Side-chain substitutions in a minibinder against RelE

The target was the addiction module toxin RelE from Gammaproteobacteria.

Target sequence: MLLLEQTKTFKKSLKKYQHKKIILEELKYIVELLLNEKPIPTKYRDHELKGNHVGIRELHLKPDALLLYIKMDRKKITLMAIGSHSEIF

Starting binder sequence: MSIEKLVKKIVKSAEELEKVEDNEKKRKKEYKKLRKLIKEAAKKFKKKKMRRMELFALAIEEQLEKGESARAIVDLVYRFKRLYEAIKKSQ

This is the structural model for those sequences.
Amino acid sequence: MLLLEQTKTFKKSLKKYQHKKIILEELKYIVELLLNEKPIPTKYRDHELKGNHVGIRELHLKPDALLLYIKMDRKKITLMAIGSHSEIF
Amino acid sequence: MSIEKLVKKIVKSAEELEKVEDNEKKRKKEYKKLRKLIKEAAKKFKKKKMRRMELFALAIEEQLEKGESARAIVDLVYRFKRLYEAIKKSQ
């Protein structure tokens, strides 16, 4: 099971979702899959950002609720940000 | 300093971390130097509205603050450079 890290920026961005029950449940589910190295269902459109070996991944908890994360050393997942397209792009 | 020059400096600084791993004083100095450069990059990317680059720079800064290994930092910095180049190419 991988270690979970959260950046300060991720924690700050998460505050906007503290009352968004459905999104928080999706986040919990996705994080569990990531930490246990299980496949992410295709509906979340999990993908690597722009090009080979960049290693930053993005997925959609909802159509306009994005999760940005990195996989470090086969040992940890670092959550970088959660937000809308306009907040992330 | 241009963002292009700054990214090149960041890469060179990260590569120096591996060279000084046996000297605690030099290692601390090099970590501090790279942390300053990456903070500057985060500010410049924010001004340029390159949010994903800003977020990546902030993540690297936190890994440096925590004392993450030189090897892991170099890997993150190379990924950072590749993302920058990919975003620049798509514009």

All structures and outcomes here were predicted rather than measured, and real binding may differ.

The first candidate, bearing E to T at position 62, underperformed the starting design in the predictions. On binder helix 3, E62 had rested against target T7 and K8 and hydrogen-bonded to the K8 backbone. Threonine only grazed target E5 and T7, probably lacking the reach for that bond. The starting sequence remained the working design.

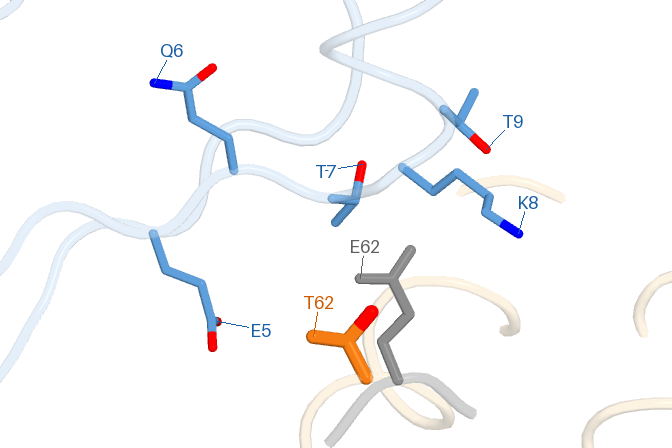
E to T at position 62, with the old side chain gray, the new one orange and target residues, including T7 and K8, blue. Only one of the repeated predictions is pictured each time, with dashes for its possible hydrogen bonds; the text counts only contacts that most of the models share.

On helix 4, L to I at position 76 was predicted to be neutral for binding. Both isomers lay against target I70 and M72, suggesting that this hydrophobic patch accepted either shape. Leucine stayed.

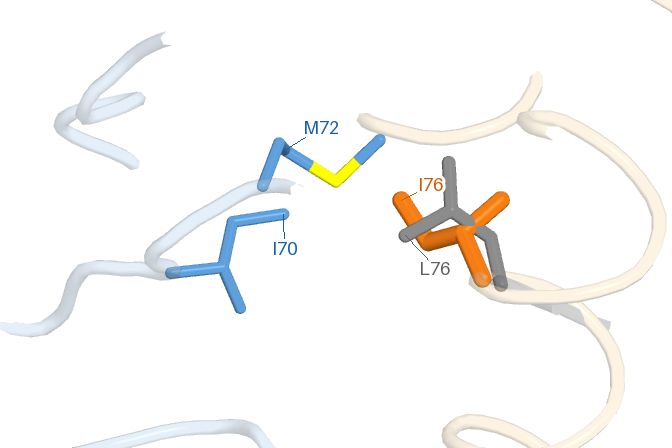
L to I at position 76, beside target I70 and M72.

The candidate with E to R at position 62 was predicted to bind worse and was dropped. Arginine formed a salt bridge with target E5 but gave up the contacts with T7 and K8. As with threonine, losing the backbone hydrogen bond may have mattered, and the new charge pair apparently did not compensate.

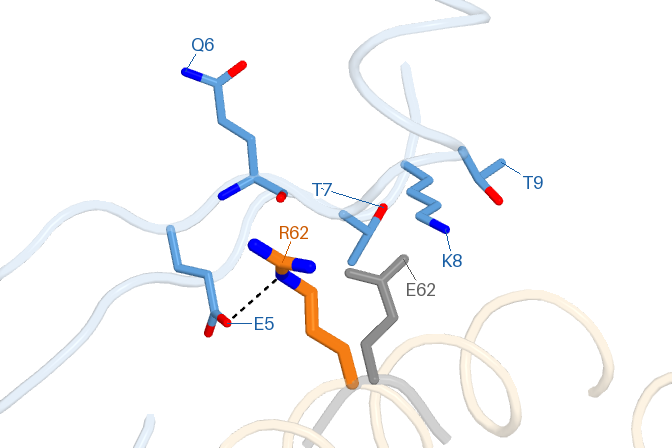
E to R at position 62, near target E5, T7 and K8.

The next candidate combined F to W at position 56, E to D at position 62, R to F at position 79 and A to K at position 86, and was a large computed regression. The original residues had touched target I56 and M80, T7 and K8, V54, G55 and K71, and K50, respectively. The altered binder could not be placed reliably, so no contact or single substitution could be blamed. None was kept.

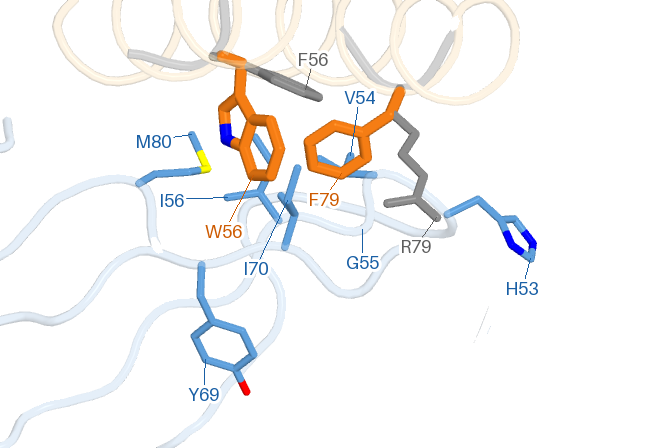
R to F at position 79 and F to W at position 56, laid onto the earlier pose near target V54, I56 and M80.

With L to V at position 55, the binder was predicted to grip the target more tightly, and this became the working design. On helix 3, leucine had touched target T9 and A81. Valine met M80 and A81 instead, and binder A59 also reached target M80. The shorter, beta-branched side chain may have let the helix settle against this strand.

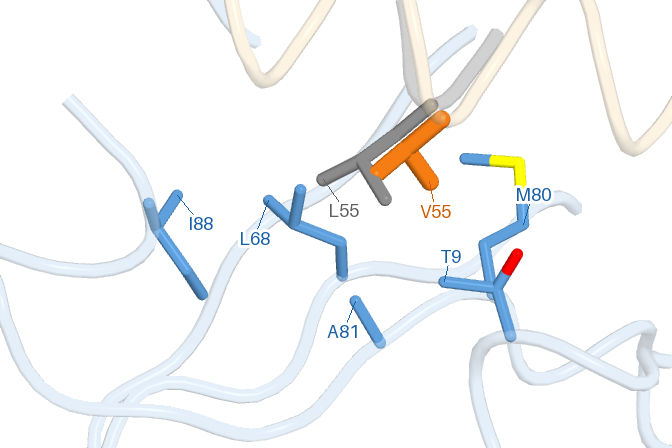
L to V at position 55, among target T9, M80 and A81.

Calculations indicated that R to K at position 52 was neutral toward complex formation, so arginine stayed. From helix 3, it lay against target L49, I88 and F89, close to the like charge of K50. Lysine kept only the L49 contact but avoided that charge, effects that may have balanced.

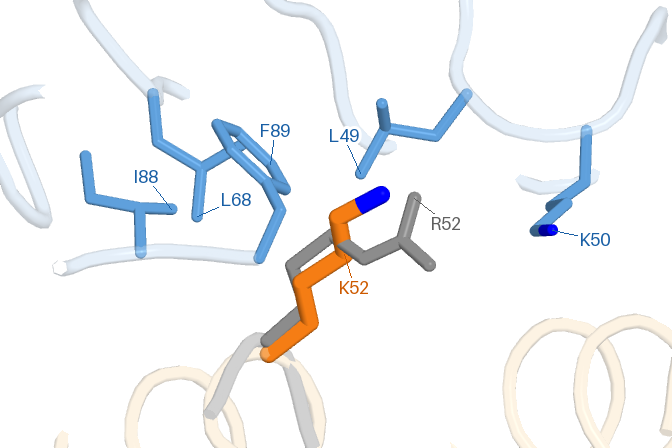
R to K at position 52, near target L49, K50, I88 and F89.

The binder bearing L to R at position 83 fell far below the working design in the predictions. This helix 4 leucine had nestled against target V54 and I56. Arginine kept both, reached L49 and hydrogen-bonded to the K50 backbone, but placing a charge among hydrophobic side chains probably cost more than those contacts returned.

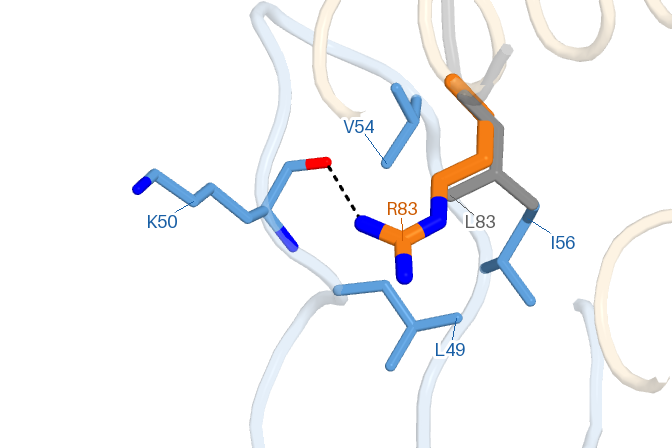
L to R at position 83, among target L49, V54 and I56.

L to P at position 83 was predicted to be strongly detrimental to binding. Proline touched target V54 but lost I56, and binder R79 and R82 lost hydrogen bonds to the target backbone. Proline cannot donate a helical hydrogen bond, so it may have distorted helix 4. Leucine was retained.

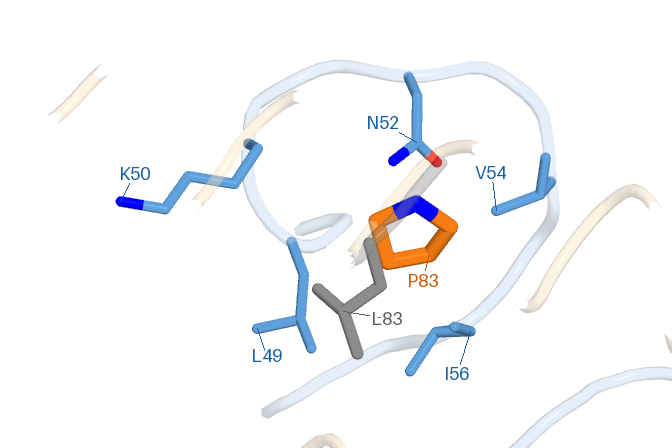
L to P at position 83, near target V54 and I56.

The candidate with R to L at position 82 was expected to bind worse and was set aside. On helix 4, arginine had leaned on target H53 and hydrogen-bonded to its backbone. Leucine, whose side chain cannot make that bond, only brushed the histidine.

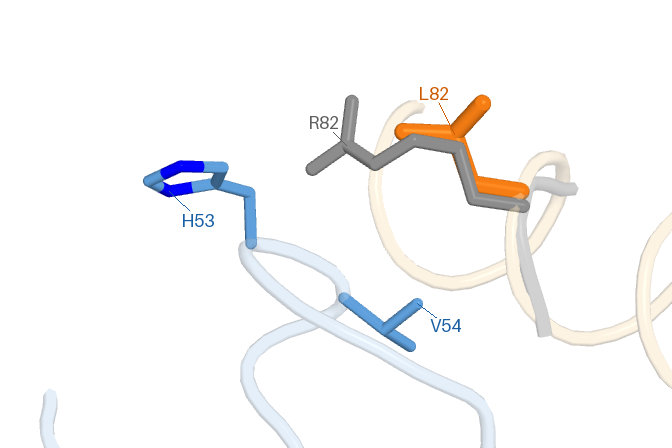
R to L at position 82, beside target H53 and V54.

K to F at position 49 brought no appreciable computed change and was not adopted. This binder loop lysine had no stable target partner, and phenylalanine merely skimmed target F89, probably too lightly for its ring to contribute.

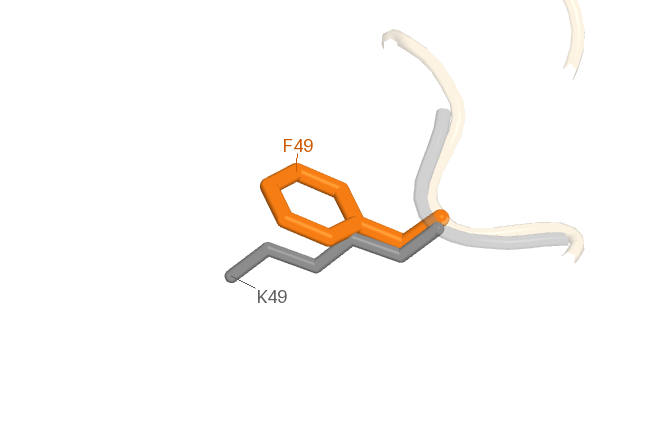
K to F at position 49, with no target residue near enough to be drawn.

With Q to E at position 63, K to Y at position 66, R to L at position 82 and S to Q at position 90, the binder was predicted to grip far less tightly. On helix 3, Q63 had hydrogen-bonded to target E5 and K76; glutamate paired with K76 but brought a like charge near E5. Tyrosine removed the salt bridge from binder K66 to target E5, leucine again lost the bond to target H53, and Q90 preserved a hydrogen bond to target K50. Poorer charge matching around E5 plausibly added to the penalty already seen at position 82. The set was discarded.

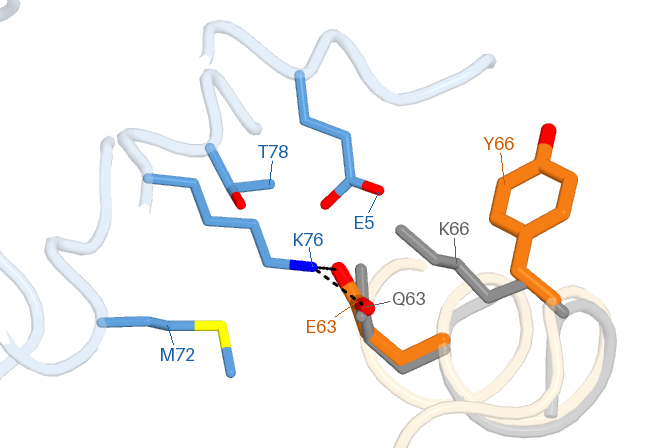
Q to E at position 63 and K to Y at position 66, near target E5 and K76.

Calculations indicated that L to W at position 83 disfavored complex formation. Tryptophan kept target V54 and I56 and added L49, but binder R79 no longer packed against target G55, nor binder A86 against target K50. The bulky ring may have displaced its neighbors, and leucine stayed.

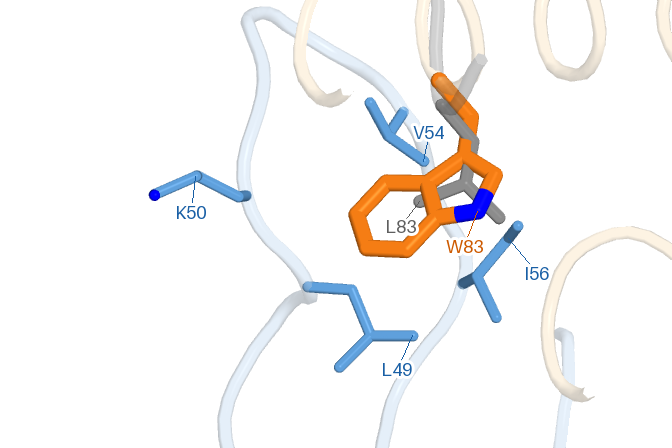
L to W at position 83, among target L49, V54 and I56.

The binder bearing K to R at position 66 performed like the working design in the predictions. Either residue formed a salt bridge with target E5, consistent with their shared positive charge. Lysine was kept.

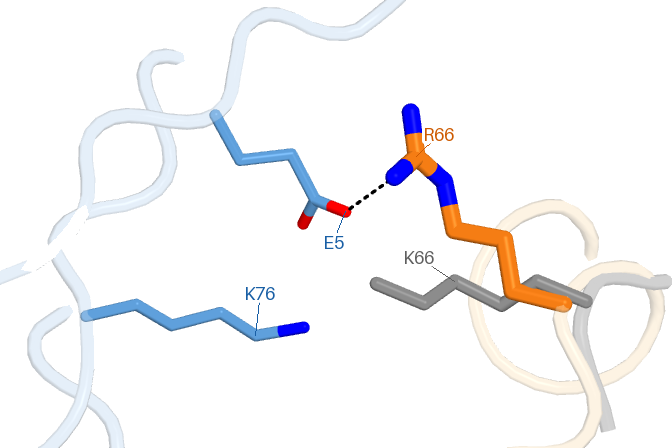
K to R at position 66, near target E5 and K76.

R to G at position 52 was predicted to be highly detrimental and was rejected. Glycine made a backbone hydrogen bond with target I88, but the side-chain packing against L49, I88 and F89 vanished. Since lysine had been tolerated, the likely causes were the loss of a long side chain and glycine's tendency to loosen helices.

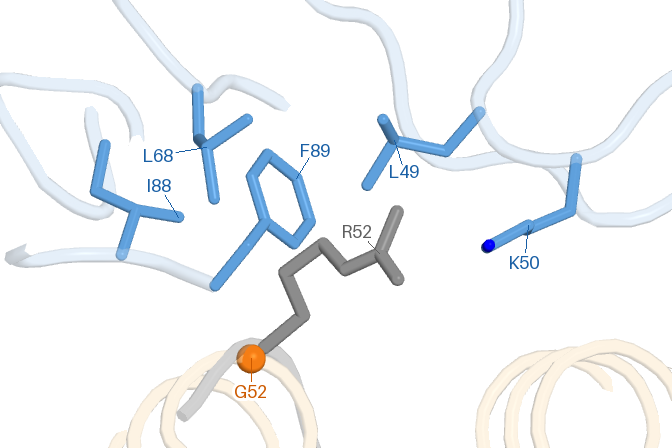
R to G at position 52, near target L49, I88 and F89.

The candidate with R to Y at position 82 was modelled as binding worse, so arginine remained. Tyrosine lay against target V54 instead of H53 and lacked the backbone hydrogen bond. Together with the leucine result, this suggested that nonpolar contact could not replace arginine's hold on that loop.

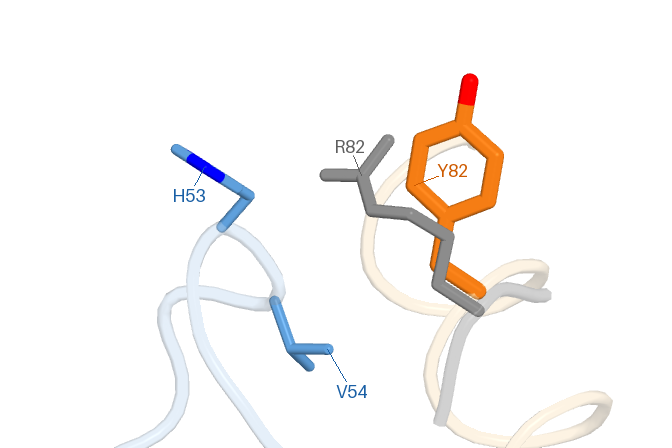
R to Y at position 82, beside target H53 and V54.

A to W at position 86 was a computed regression and was not kept. Both residues touched target K50 from helix 4, but with tryptophan, binder S90 lost its hydrogen bond to that lysine and binder R82 its packing against target H53. The ring may have been too large for the space.

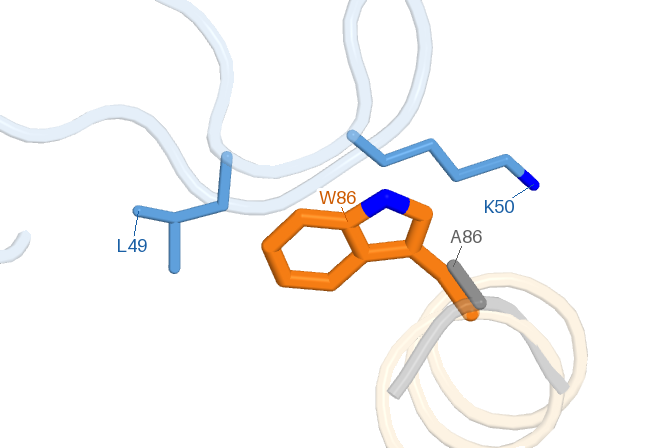
A to W at position 86, beside target L49 and K50.

With V to I at position 20, I to L at position 38, R to K at position 52 and V to I at position 55, the binder was predicted to grip more tightly and became the working design. Positions 20, in a loop, and 38, on helix 2, had no stable target contact before or after. K52 kept arginine's packing, avoided the charge of target K50 and formed a salt bridge with target E58. I55, like valine, touched target M80 and A81, while binder E65 gained a salt bridge with target K8. No single substitution could be credited, and lysine alone had been neutral.

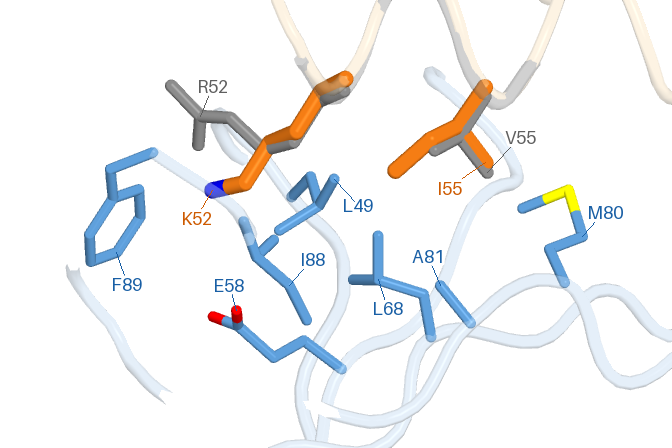
R to K at position 52 and V to I at position 55, near target L49, E58, M80 and A81.

Calculations indicated that F to L at position 56 favored complex formation, and it joined the working design. Both side chains met target I56 and M80 from helix 3. Elsewhere, binder R82 gained a hydrogen bond to the backbone of target V54, while R79 lost its contact with that valine. The smaller leucine may have fitted more easily, though its unchanged partners did not explain the gain.

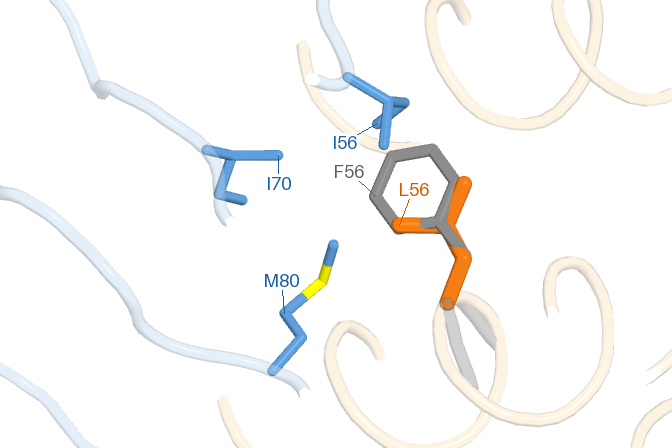
F to L at position 56, among target I56, I70 and M80.

The binder bearing I to L at position 55 underperformed the working design in the predictions, so isoleucine stayed. It had touched target L68, M80 and A81, whereas leucine returned to T9 and A81, and binder A59 lost target M80. This mirrored the valine result and supported a preference for beta branching here.

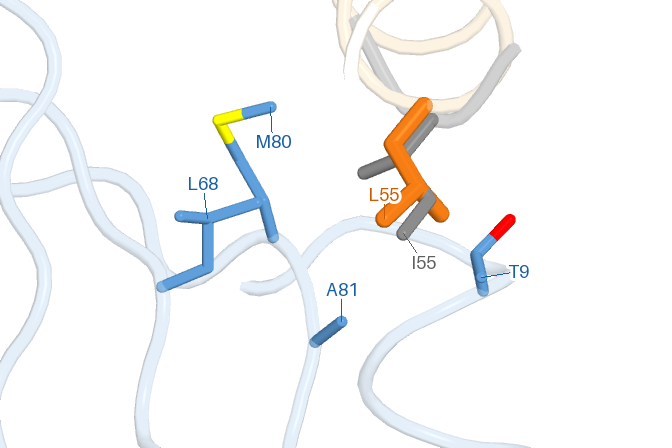
I to L at position 55, among target T9, L68, M80 and A81.

The best design overall carried I20, L38, K52, I55 and L56. It was predicted to bind far better than the start, with a confidently modelled interface.

Final binder sequence: MSIEKLVKKIVKSAEELEKIEDNEKKRKKEYKKLRKLLKEAAKKFKKKKMRKMEILALAIEEQLEKGESARAIVDLVYRFKRLYEAIKKSQ

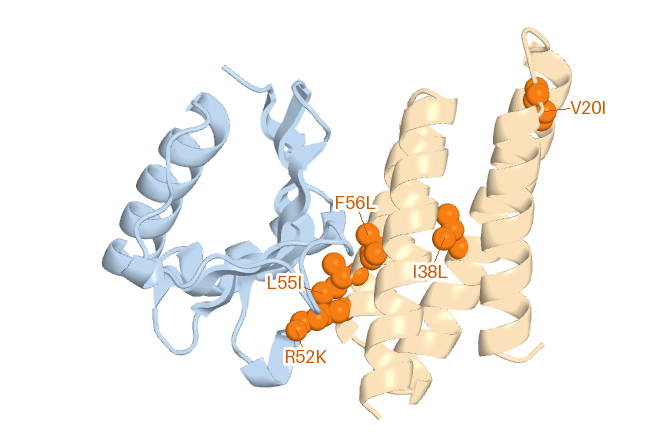
The final complex, with the target pale blue, the binder pale orange and side chains that differ from the start as orange spheres.

The predictions favored an aliphatic core on binder helices 3 and 4. That meant a beta-branched residue at 55 against target M80 and A81, leucine at 56 against target I56 and M80, and leucine at 83 beside target V54. Binder position 76 accepted leucine or isoleucine, and 86 did better as alanine than as tryptophan.

Around that core, they favored long polar side chains that reached the target backbone: binder E62 to target K8, and binder R82 to target H53 and V54. Lysine or arginine served at binder 52, against target L49, and at 66. Binder Q63 and R79 also made hydrogen bonds, to target E5 and K76 and to target G55 and K71 respectively, but neither was changed alone. The predictions argued against glycine at 52, leucine at 55, threonine or arginine at 62, leucine or tyrosine at 82, and arginine, proline or tryptophan at 83.